# Minibinder design against Leucine-rich repeat-containing protein 6

The target is Leucine-rich repeat-containing protein 6.

Target sequence: MVRITEDMVRKRSEHNEMQISTLEEISLHQQDIERLEYLDKWCRDLKILYLQSNLIPKIENVGRLKKLEYINLALNNVEKIENLEGCESLKKLDLTVNFVGELTSVESLKGLYNFREL

Starting binder: GYEFIEVLEGPATDEFVAEIFKDFKRIYYIEVDEEEGALNIYLIDKDGNEVKLKARFLDIDGEEYLRVEVYRRVN

In silico complex, binder last:
Amino acid sequence: MVRITEDMVRKRSEHNEMQISTLEEISLHQQDIERLEYLDKWCRDLKILYLQSNLIPKIENVGRLKKLEYINLALNNVEKIENLEGCESLKKLDLTVNFVGELTSVESLKGLYNFREL
Amino acid sequence: GYEFIEVLEGPATDEFVAEIFKDFKRIYYIEVDEEEGALNIYLIDKDGNEVKLKARFLDIDGEEYLRVEVYRRVN
């Protein structure tokens, strides 16, 4: 099972002086990642997240990424659009070649629709 | 481009959302249209057509409604 590790993220922060907490963009494509996790703890300033061509089955653990504007999950195993309510800045979501998106609730739609401050 | 097909309107409930998506196969892209205050949902219907749904929440007399414009890609 390939999990996201701090070392994996830090190696991709070279242009940010190896500082992951202020990193605004990261590509973790083609890493055989099986679970989306940890980035909401380590990389709070992320705006752009590339995760294409992995094995991720569920959108999760991203709600604390308040600055996240774009997620690319193309070529993964995602089945549902869920757990995005906390991504207050999210503007674009790429789910090309996944396993049929199902909306789970009106609340998921409202989270994407309203980029309102609380 | 996308050709307008119809408008679907109903209460903002999980039942209405499920009814809207019952004939669609998969969602592949979602974006916010900030200029129009709408959510654009790009998907494939059961016949393989590319469809765009432009969704907006409306407040009518204290009740929340969902208005969805349906477009189908042509050419």

However plausible they look, all structures and binding effects here are computed predictions, not measurements.

## Trial 1: Y28R/V32F/I41V

Modelling says Y28R/V32F/I41V greatly weakens the interface, so the starting design remains the parent. In the binder's second strand, Tyr28 pairs its backbone with target Leu95 and Thr96, while Val32 pairs with target Lys91 and rests against Lys91 and Phe115. Binder Ile41 only grazes target Leu109. The variant has no reliable bound structure. A bulky ring at position 32 may crowd the paired strands, but the three swaps cannot be separated.

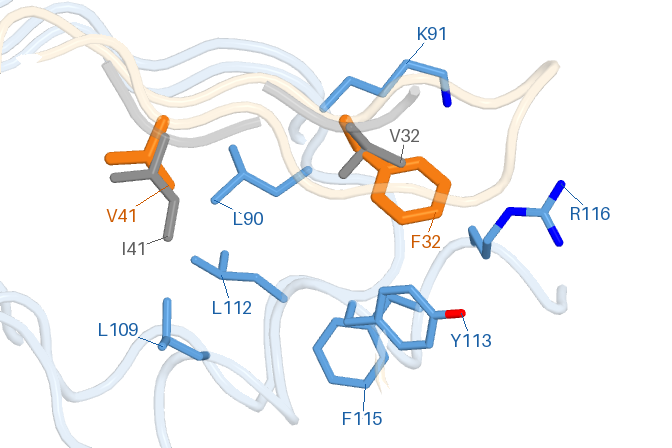
V32F and I41V near target Lys91, Leu109 and Phe115, with old side chains in gray, new ones in orange and target residues in blue. Dashes in these pictures mark polar contacts in a single prediction; some don't hold up in repeat predictions, and the text doesn't count them.

## Trial 2: D14S/Y28R

With D14S/Y28R, the binder is predicted to be looser than the parent, and the pair is dropped. Asp14, in the binder's first helix, lies against target Ser105 and hydrogen-bonds to the backbone of Val106. The shorter serine may not reach that backbone, and arginine may support the strand less well than binder Tyr28. The variant cannot be placed with confidence, so either swap could be responsible.

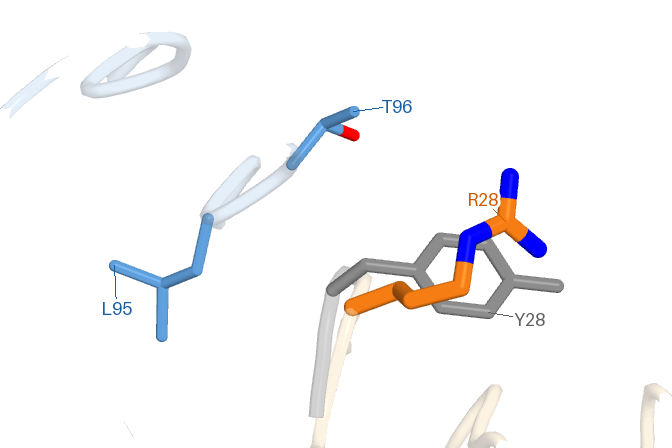
Y28R beside target Leu95 and Thr96.

## Trial 3: V32R/G37D

For binding to the target, V32R/G37D is computed to be detrimental, and the parent stays. Binder Val32 touches target Lys91 and Phe115, and the backbone of binder Gly37 hydrogen-bonds to target Tyr113. No dependable pose emerges for the variant. Arginine would bring positive charge close to the lysine, and aspartate allows fewer backbone shapes than glycine, which makes both plausible causes.

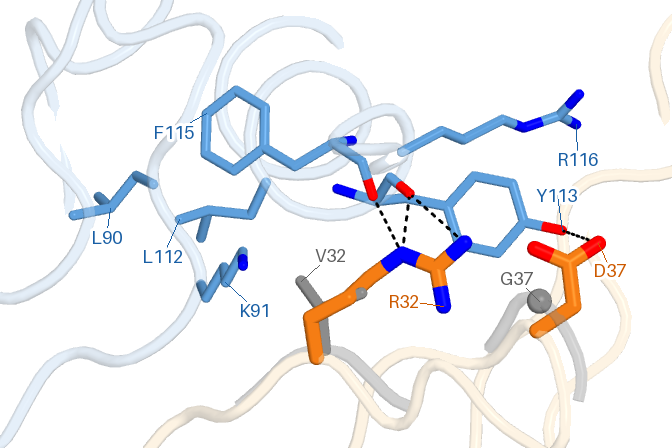
V32R and G37D with target Lys91, Tyr113 and Phe115.

## Trial 4: F21Y/L39F

Relative to the parent, F21Y/L39F is expected to bind about the same and is not kept. In the binder's helix, Tyr21 retains the phenylalanine's contact with target Leu103 and adds Thr104. In the third strand, Phe39 trades the leucine's contacts with target Leu112 and Tyr113 for Leu109. Binder Val17 also loses target Leu103, so gains and losses may simply cancel.

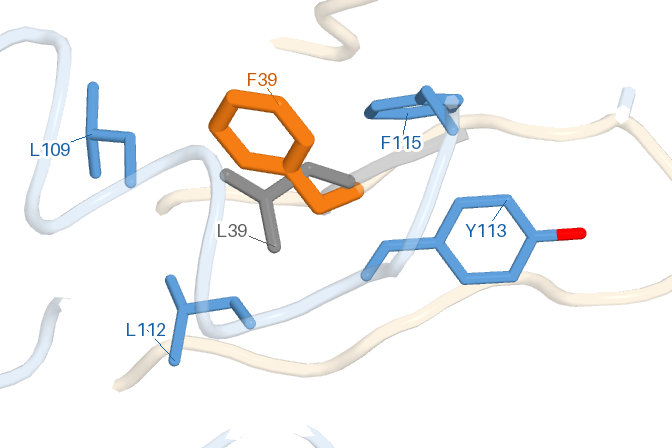
L39F among target Leu109, Leu112, Tyr113 and Phe115.

## Trial 5: I41M

In terms of predicted binding, I41M leaves the binder on par with the parent and is not adopted. Ile41, in the binder's third strand, hardly reaches target Leu109, whereas the longer methionine settles against it. The added nonpolar contact may be offset by the cost of holding a more flexible side chain still.

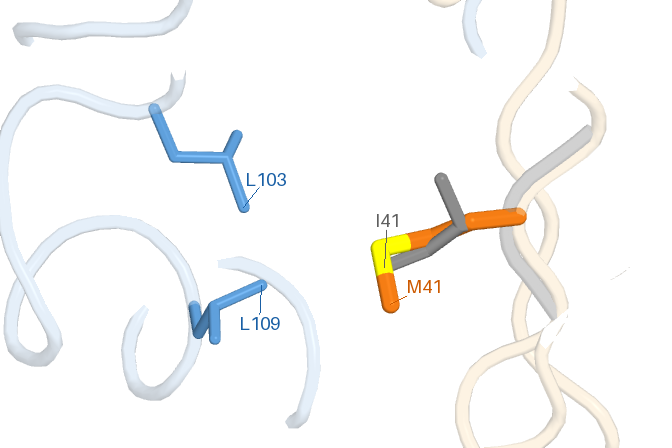
I41M with target Leu103 and Leu109.

## Trial 6: V32L/E64N

The binder carrying V32L/E64N roughly matches the parent in modelled binding, so the parent is unchanged. Binder Leu32 preserves the valine's backbone pairing and packing and also reaches target Arg116, while binder Leu39 picks up target Phe115. In the fifth strand, neutral Asn64 gives up the glutamate's salt bridge to target Lys110. Extra packing may compensate for the lost charge pair, or neither may matter much.

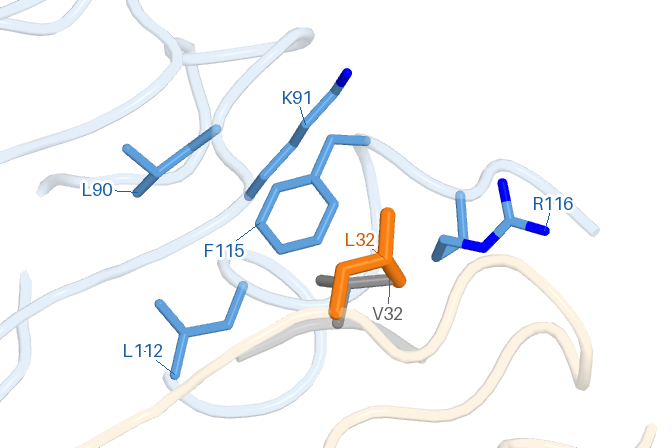
V32L with target Lys91, Phe115 and Arg116.

## Trial 7: D14Y

The prediction is that D14Y weakens the interface, and the swap is discarded. The variant's placement is uncertain, but this time binder position 14 changes alone. A small carboxylate is well suited to accepting a hydrogen bond from the backbone of target Val106, next to Ser105, and a large aromatic ring probably cannot take its place. Losing Asp14 may therefore have contributed in trial 2 as well.

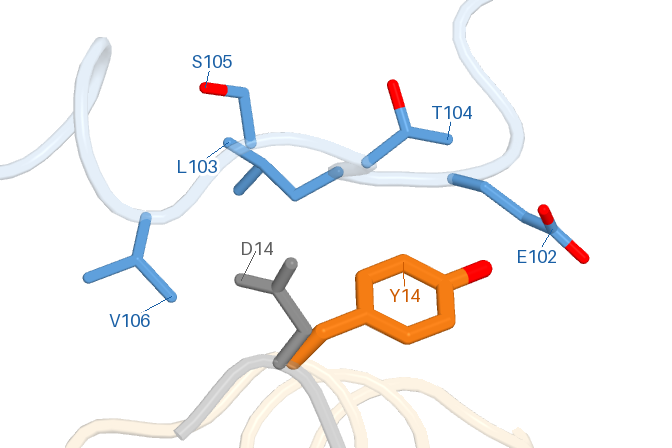
D14Y by target Thr104, Ser105 and Val106.

## Trial 8: F57H

With F57H, the binder is predicted to be tighter than the parent and replaces it. Phe57, in the binder's fourth strand, contacts target Val106, Leu109, Lys110 and Tyr113. His57 keeps only Tyr113, while binder Glu34 gains packing against target Lys91 and binder Leu39 against target Phe115. The reduced contact at position 57 does not itself explain the gain. A smaller, more polar ring may sit more comfortably near the charged target Lys110 and let other side chains settle.

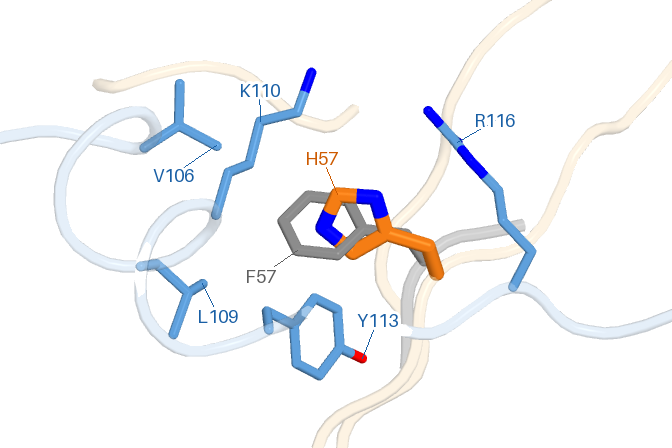
F57H with target Val106, Leu109, Lys110 and Tyr113.

## Trial 9: I30M

I30M is modelled as detrimental to binding, so Ile30 stays. This residue in the binder's second strand pairs its backbone with target Leu93 and nestles against Leu93 and Leu112. Methionine holds on to Leu93 but exchanges Leu112 for target Ile81 and Phe115. The binder shifts, with its Val32 reaching target Leu118 and its Ile27 leaving target Val100. The compact, branched isoleucine probably seats the strand better.

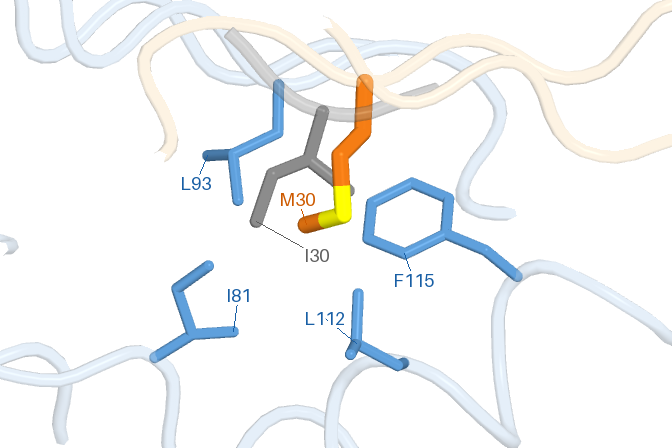
I30M among target Ile81, Leu93, Leu112 and Phe115.

## Trial 10: R26A/E34R

Relative to the parent, R26A/E34R is expected to bind far better, and both swaps carry forward. Glu34, in a binder loop, forms a salt bridge with target Lys91. Arg34 instead hydrogen-bonds to the backbones of target Glu88, Leu90 and Leu112 and leans on Ser89. Binder position 26 has only marginal contact before and after.

The binder also repositions: its Val17 gains target Glu107, its Phe21 gains Thr104 and Val106, and its Leu39 loses Phe115. Arginine can donate hydrogen bonds to several backbone carbonyls at once, which is an appealing explanation, but no variant separates it from R26A.

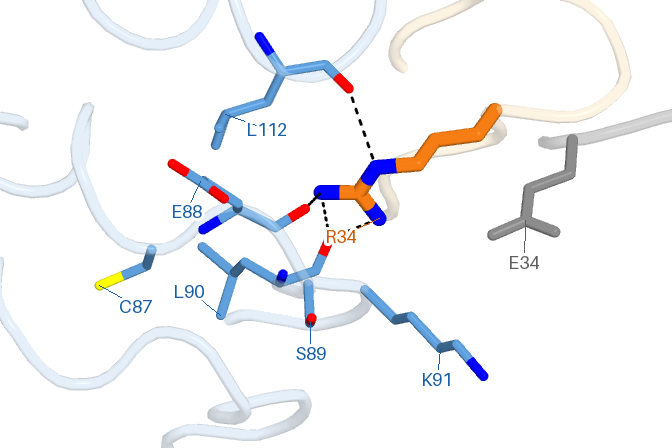
E34R with target Glu88, Ser89, Leu90, Lys91 and Leu112.

## Trial 11: G10S/F21Y/Y28M

In computed binding, G10S/F21Y/Y28M makes the binder superior to the parent, and it becomes the new parent. Binder position 10 has no lasting target contact either way, and Tyr21 covers target Leu103, Thr104 and Val106 as phenylalanine does. Binder Met28 maintains the pairing with target Leu95 and Thr96 and adds a hydrogen bond from its backbone to Thr96.

Along the same strand, binder Glu31 gains target Lys92, while binder Ile27 loses target Ile81 and Val100 and binder Tyr29 loses target Leu93. The strand may be seated more favorably, though no single swap can take the credit.

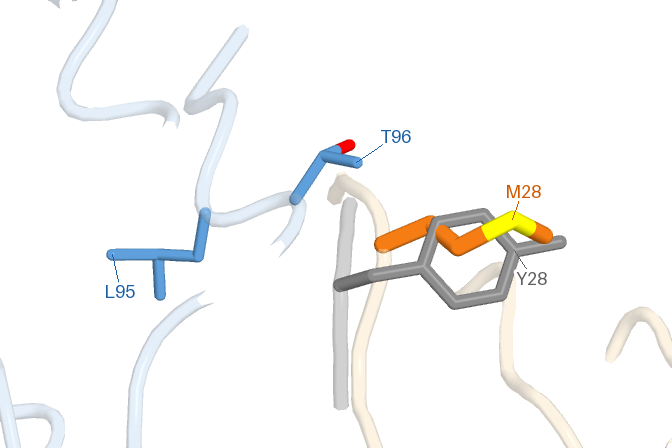
Y28M beside target Leu95 and Thr96.

## Trial 12: V32A

The binder carrying V32A falls far short of the parent in predicted binding, and Val32 is retained. The valine fits against target Leu90, Lys91 and Leu112. Alanine keeps the backbone hydrogen bond to Lys91 but loses all of this packing. Strand pairing alone therefore appears insufficient here, and the two leucines seem to need a nonpolar side chain large enough to cover them.

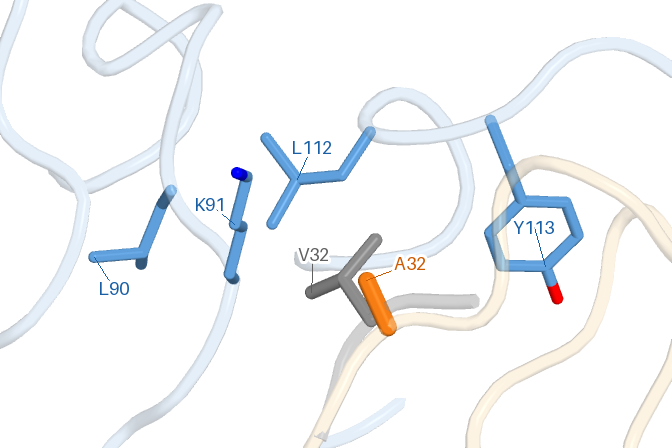
V32A with target Leu90, Lys91 and Leu112.

## Trial 13: K25M/L39Y

According to the modelling, K25M/L39Y weakens the interface sharply, and neither swap is kept. Binder position 25 stays at the fringe. Binder Leu39 sits against target Leu109 and Tyr113, whereas Tyr39 meets Leu112 instead. The pose shifts: binder Tyr21 loses target Leu103 and Val106, binder Val17 moves from target Glu107 to Val106 and Leu109, and binder Asp14 gains Val106. Phenylalanine at 39 is tolerated in trial 4, so the trouble may lie in the hydroxyl, this parent's different seating or K25M.

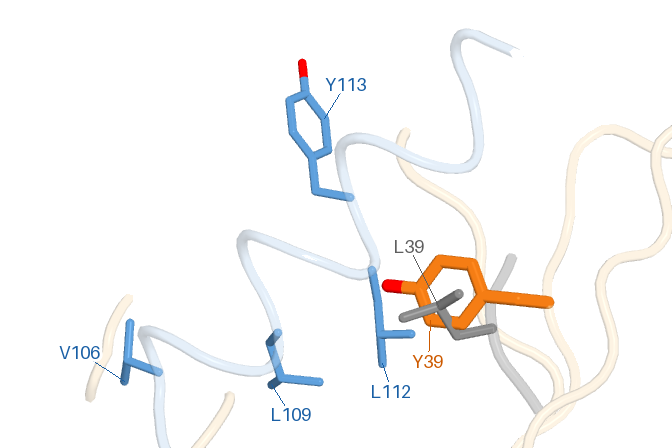
L39Y among target Val106, Leu109, Leu112 and Tyr113.

## Trial 14: M28L/E31D/E35D

With M28L/E31D/E35D, the binder is expected to be much looser than the parent, which stays. Binder Leu28 makes the same backbone bonds as methionine. The shorter Asp31 largely withdraws from target Lys92, and Asp35 loses a faint contact with target Arg116. Binder His57 gains target Tyr113, but binder Val17, Tyr21 and Val32 lose target Glu107, Val106 and Leu112, respectively. Aspartate's short reach and poor fit in strands make E31D a suspect, though it is not tested alone.

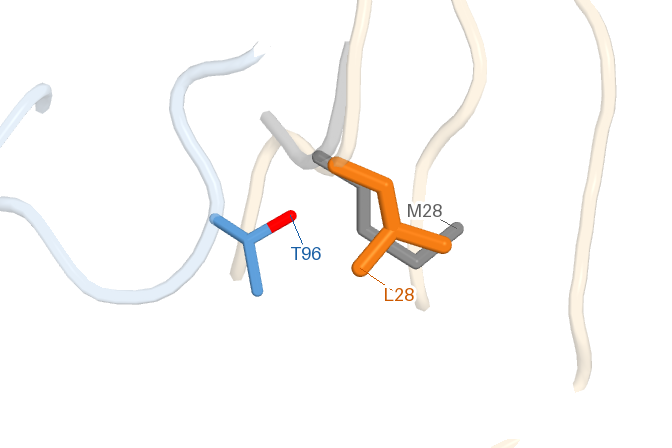
M28L next to target Thr96.

## Trial 15: Y21M/E35R/D59M

For binding to the target, Y21M/E35R/D59M is predicted to be detrimental and is set aside. Binder Met21 keeps target Leu103 and Thr104 but misses Val106, and binder Arg35 finds no steady partner. Binder Met59 removes the aspartate's charge from beside target Glu117, keeps the backbone pairing with Arg116, extends it to Leu118 and touches Phe115. Those changes look helpful, so the loss of the broad ring at position 21 may outweigh them.

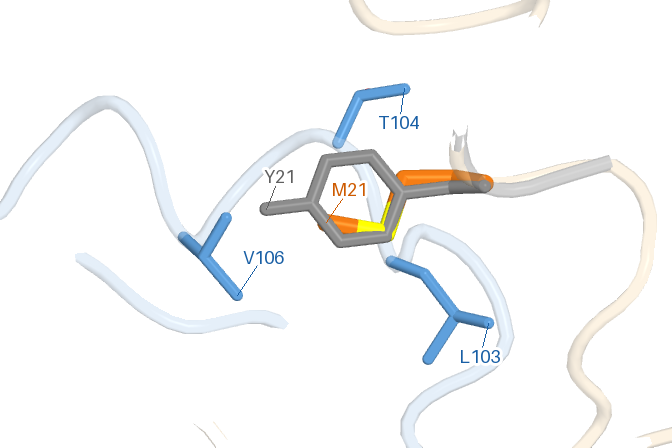
Y21M with target Leu103, Thr104 and Val106.

## Trial 16: E35A/E36M

Compared with the parent, E35A/E36M is computed to bind about the same and is not carried forward. The two glutamates in the binder's loop only brush target Arg116. Ala35 and Met36 each hydrogen-bond to it through their backbones. These bonds may just replace a loose attraction between opposite charges, or may count for little in a flexible loop.

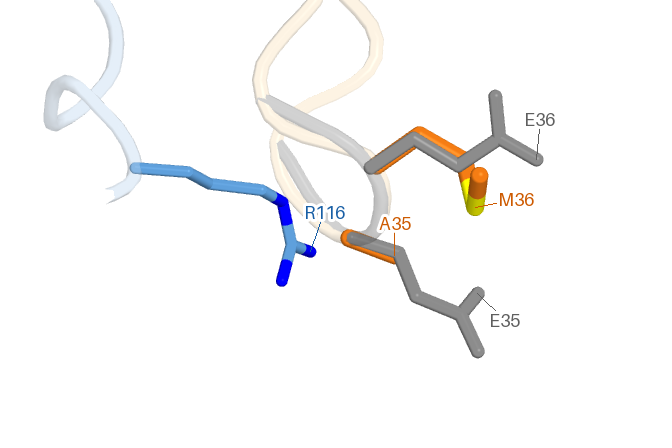
E35A and E36M near target Arg116.

## Trial 17: I41E

In terms of modelled binding, I41E makes the binder far inferior to the parent, so Ile41 stays. In this parent the isoleucine rests on target Val106. Glutamate loses that contact and only skims target Leu112. Since methionine is tolerated in trial 5, the likely problem is a charge drawn out of water into nonpolar surroundings.

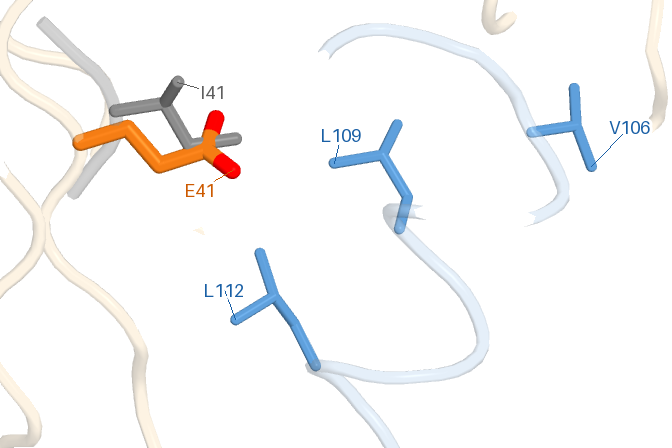
I41E with target Val106, Leu109 and Leu112.

## Trial 18: I30R

The binder carrying I30R is predicted to underperform the parent in binding by a wide margin and is rejected. Binder Ile30 pairs with the backbone of target Leu93 and, in this parent, presses against target Leu109. The variant yields no trustworthy complex. A long, charged side chain probably has no place among these leucines, at a position where even methionine fares worse.

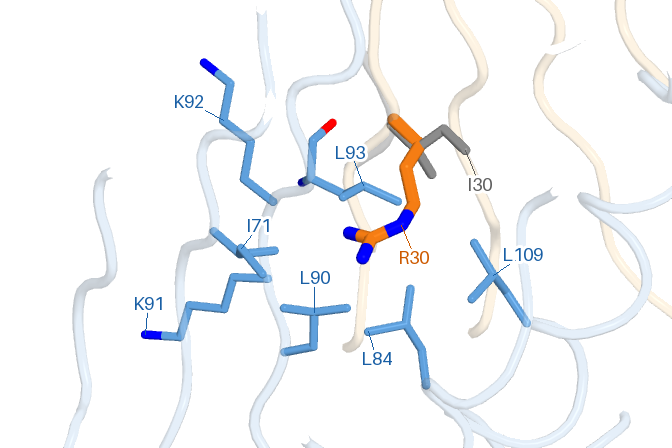
I30R laid onto the parent's pose, with target Leu90, Leu93 and Leu109.

## Trial 19: V17F/Y29H/E36A

Modelling indicates that V17F/Y29H/E36A severely weakens the interface, and the parent stands. Binder Phe17 still meets target Thr104 and Glu107, binder His29 still meets target Lys92 and Asp94, and binder Ala36 loses only a glancing contact with target Arg116. Binder Ile27 and Val32 even gain target Val100 and Tyr113, respectively. The contacts do not explain this result.

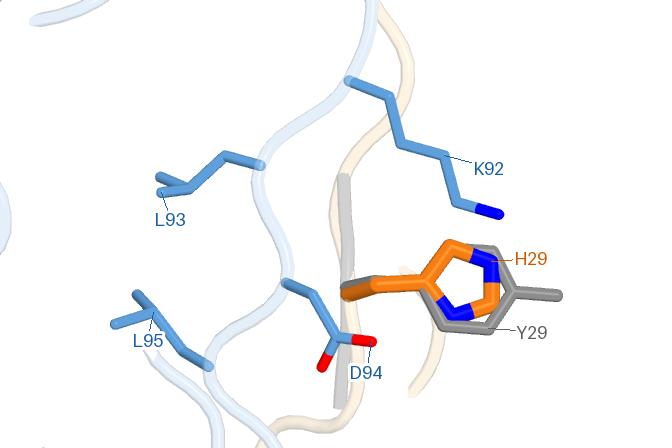
Y29H alongside target Lys92, Leu93, Asp94 and Leu95.

## Final design

The best design overall comes from trial 11 and carries G10S/F21Y/R26A/Y28M/E34R/F57H. It is predicted to bind far better than the starting design, and its interface is modelled with confidence.

Final binder: GYEFIEVLESPATDEFVAEIYKDFKAIMYIEVDREEGALNIYLIDKDGNEVKLKARHLDIDGEEYLRVEVYRRVN

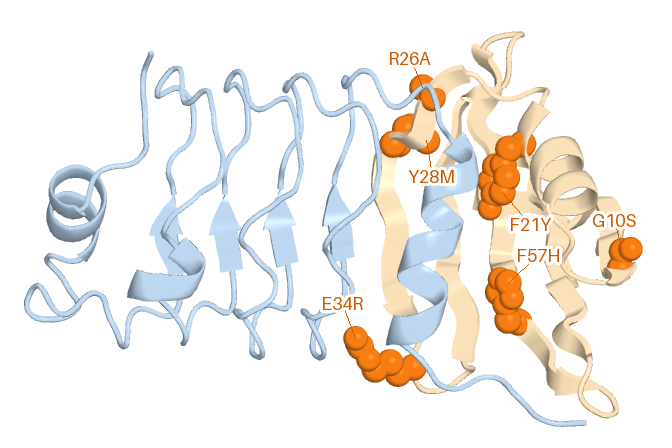
The whole final complex, with the target in pale blue, the binder in pale orange and side chains that differ from the start as orange spheres.

## What this target wants from a binder

The predictions favor a binder strand whose positions 28, 30 and 32 pair with the target backbone from Lys91 to Thr96, backed by nonpolar side chains. Isoleucine is preferred at 30, against target Leu109. Position 32 needs about the bulk of valine to cover target Leu90 and Leu112, with leucine tolerated in an early pair of swaps. The best design also has Met28, with Tyr29 and Glu31 lying against target Lys92, and follows the strand with Arg34, which bonds to the target backbone.

Around target Leu103 to Tyr113, the favored binder offers an aromatic ring at 21 and aliphatic side chains at 17, 39 and 41. Histidine is preferred to phenylalanine at 57, where it ends up hydrogen-bonded to target Glu107 and against Lys110 and Phe115. Binder Leu58 and Ile60 contact target Leu118, binder Asp59 pairs with the backbone of target Arg116, and binder Glu64 forms a possibly dispensable salt bridge with target Lys110.

The predictions argue against arginine or methionine at binder position 30, alanine at 32, glutamate at 41 and, in the starting pose, tyrosine at 14. Tyrosine at 39, aspartate at 31 and arginine at 28 or 32 are suspect, though they appear only alongside other swaps. Added contacts alone are a poor guide, as several variants gain them without any gain in predicted binding.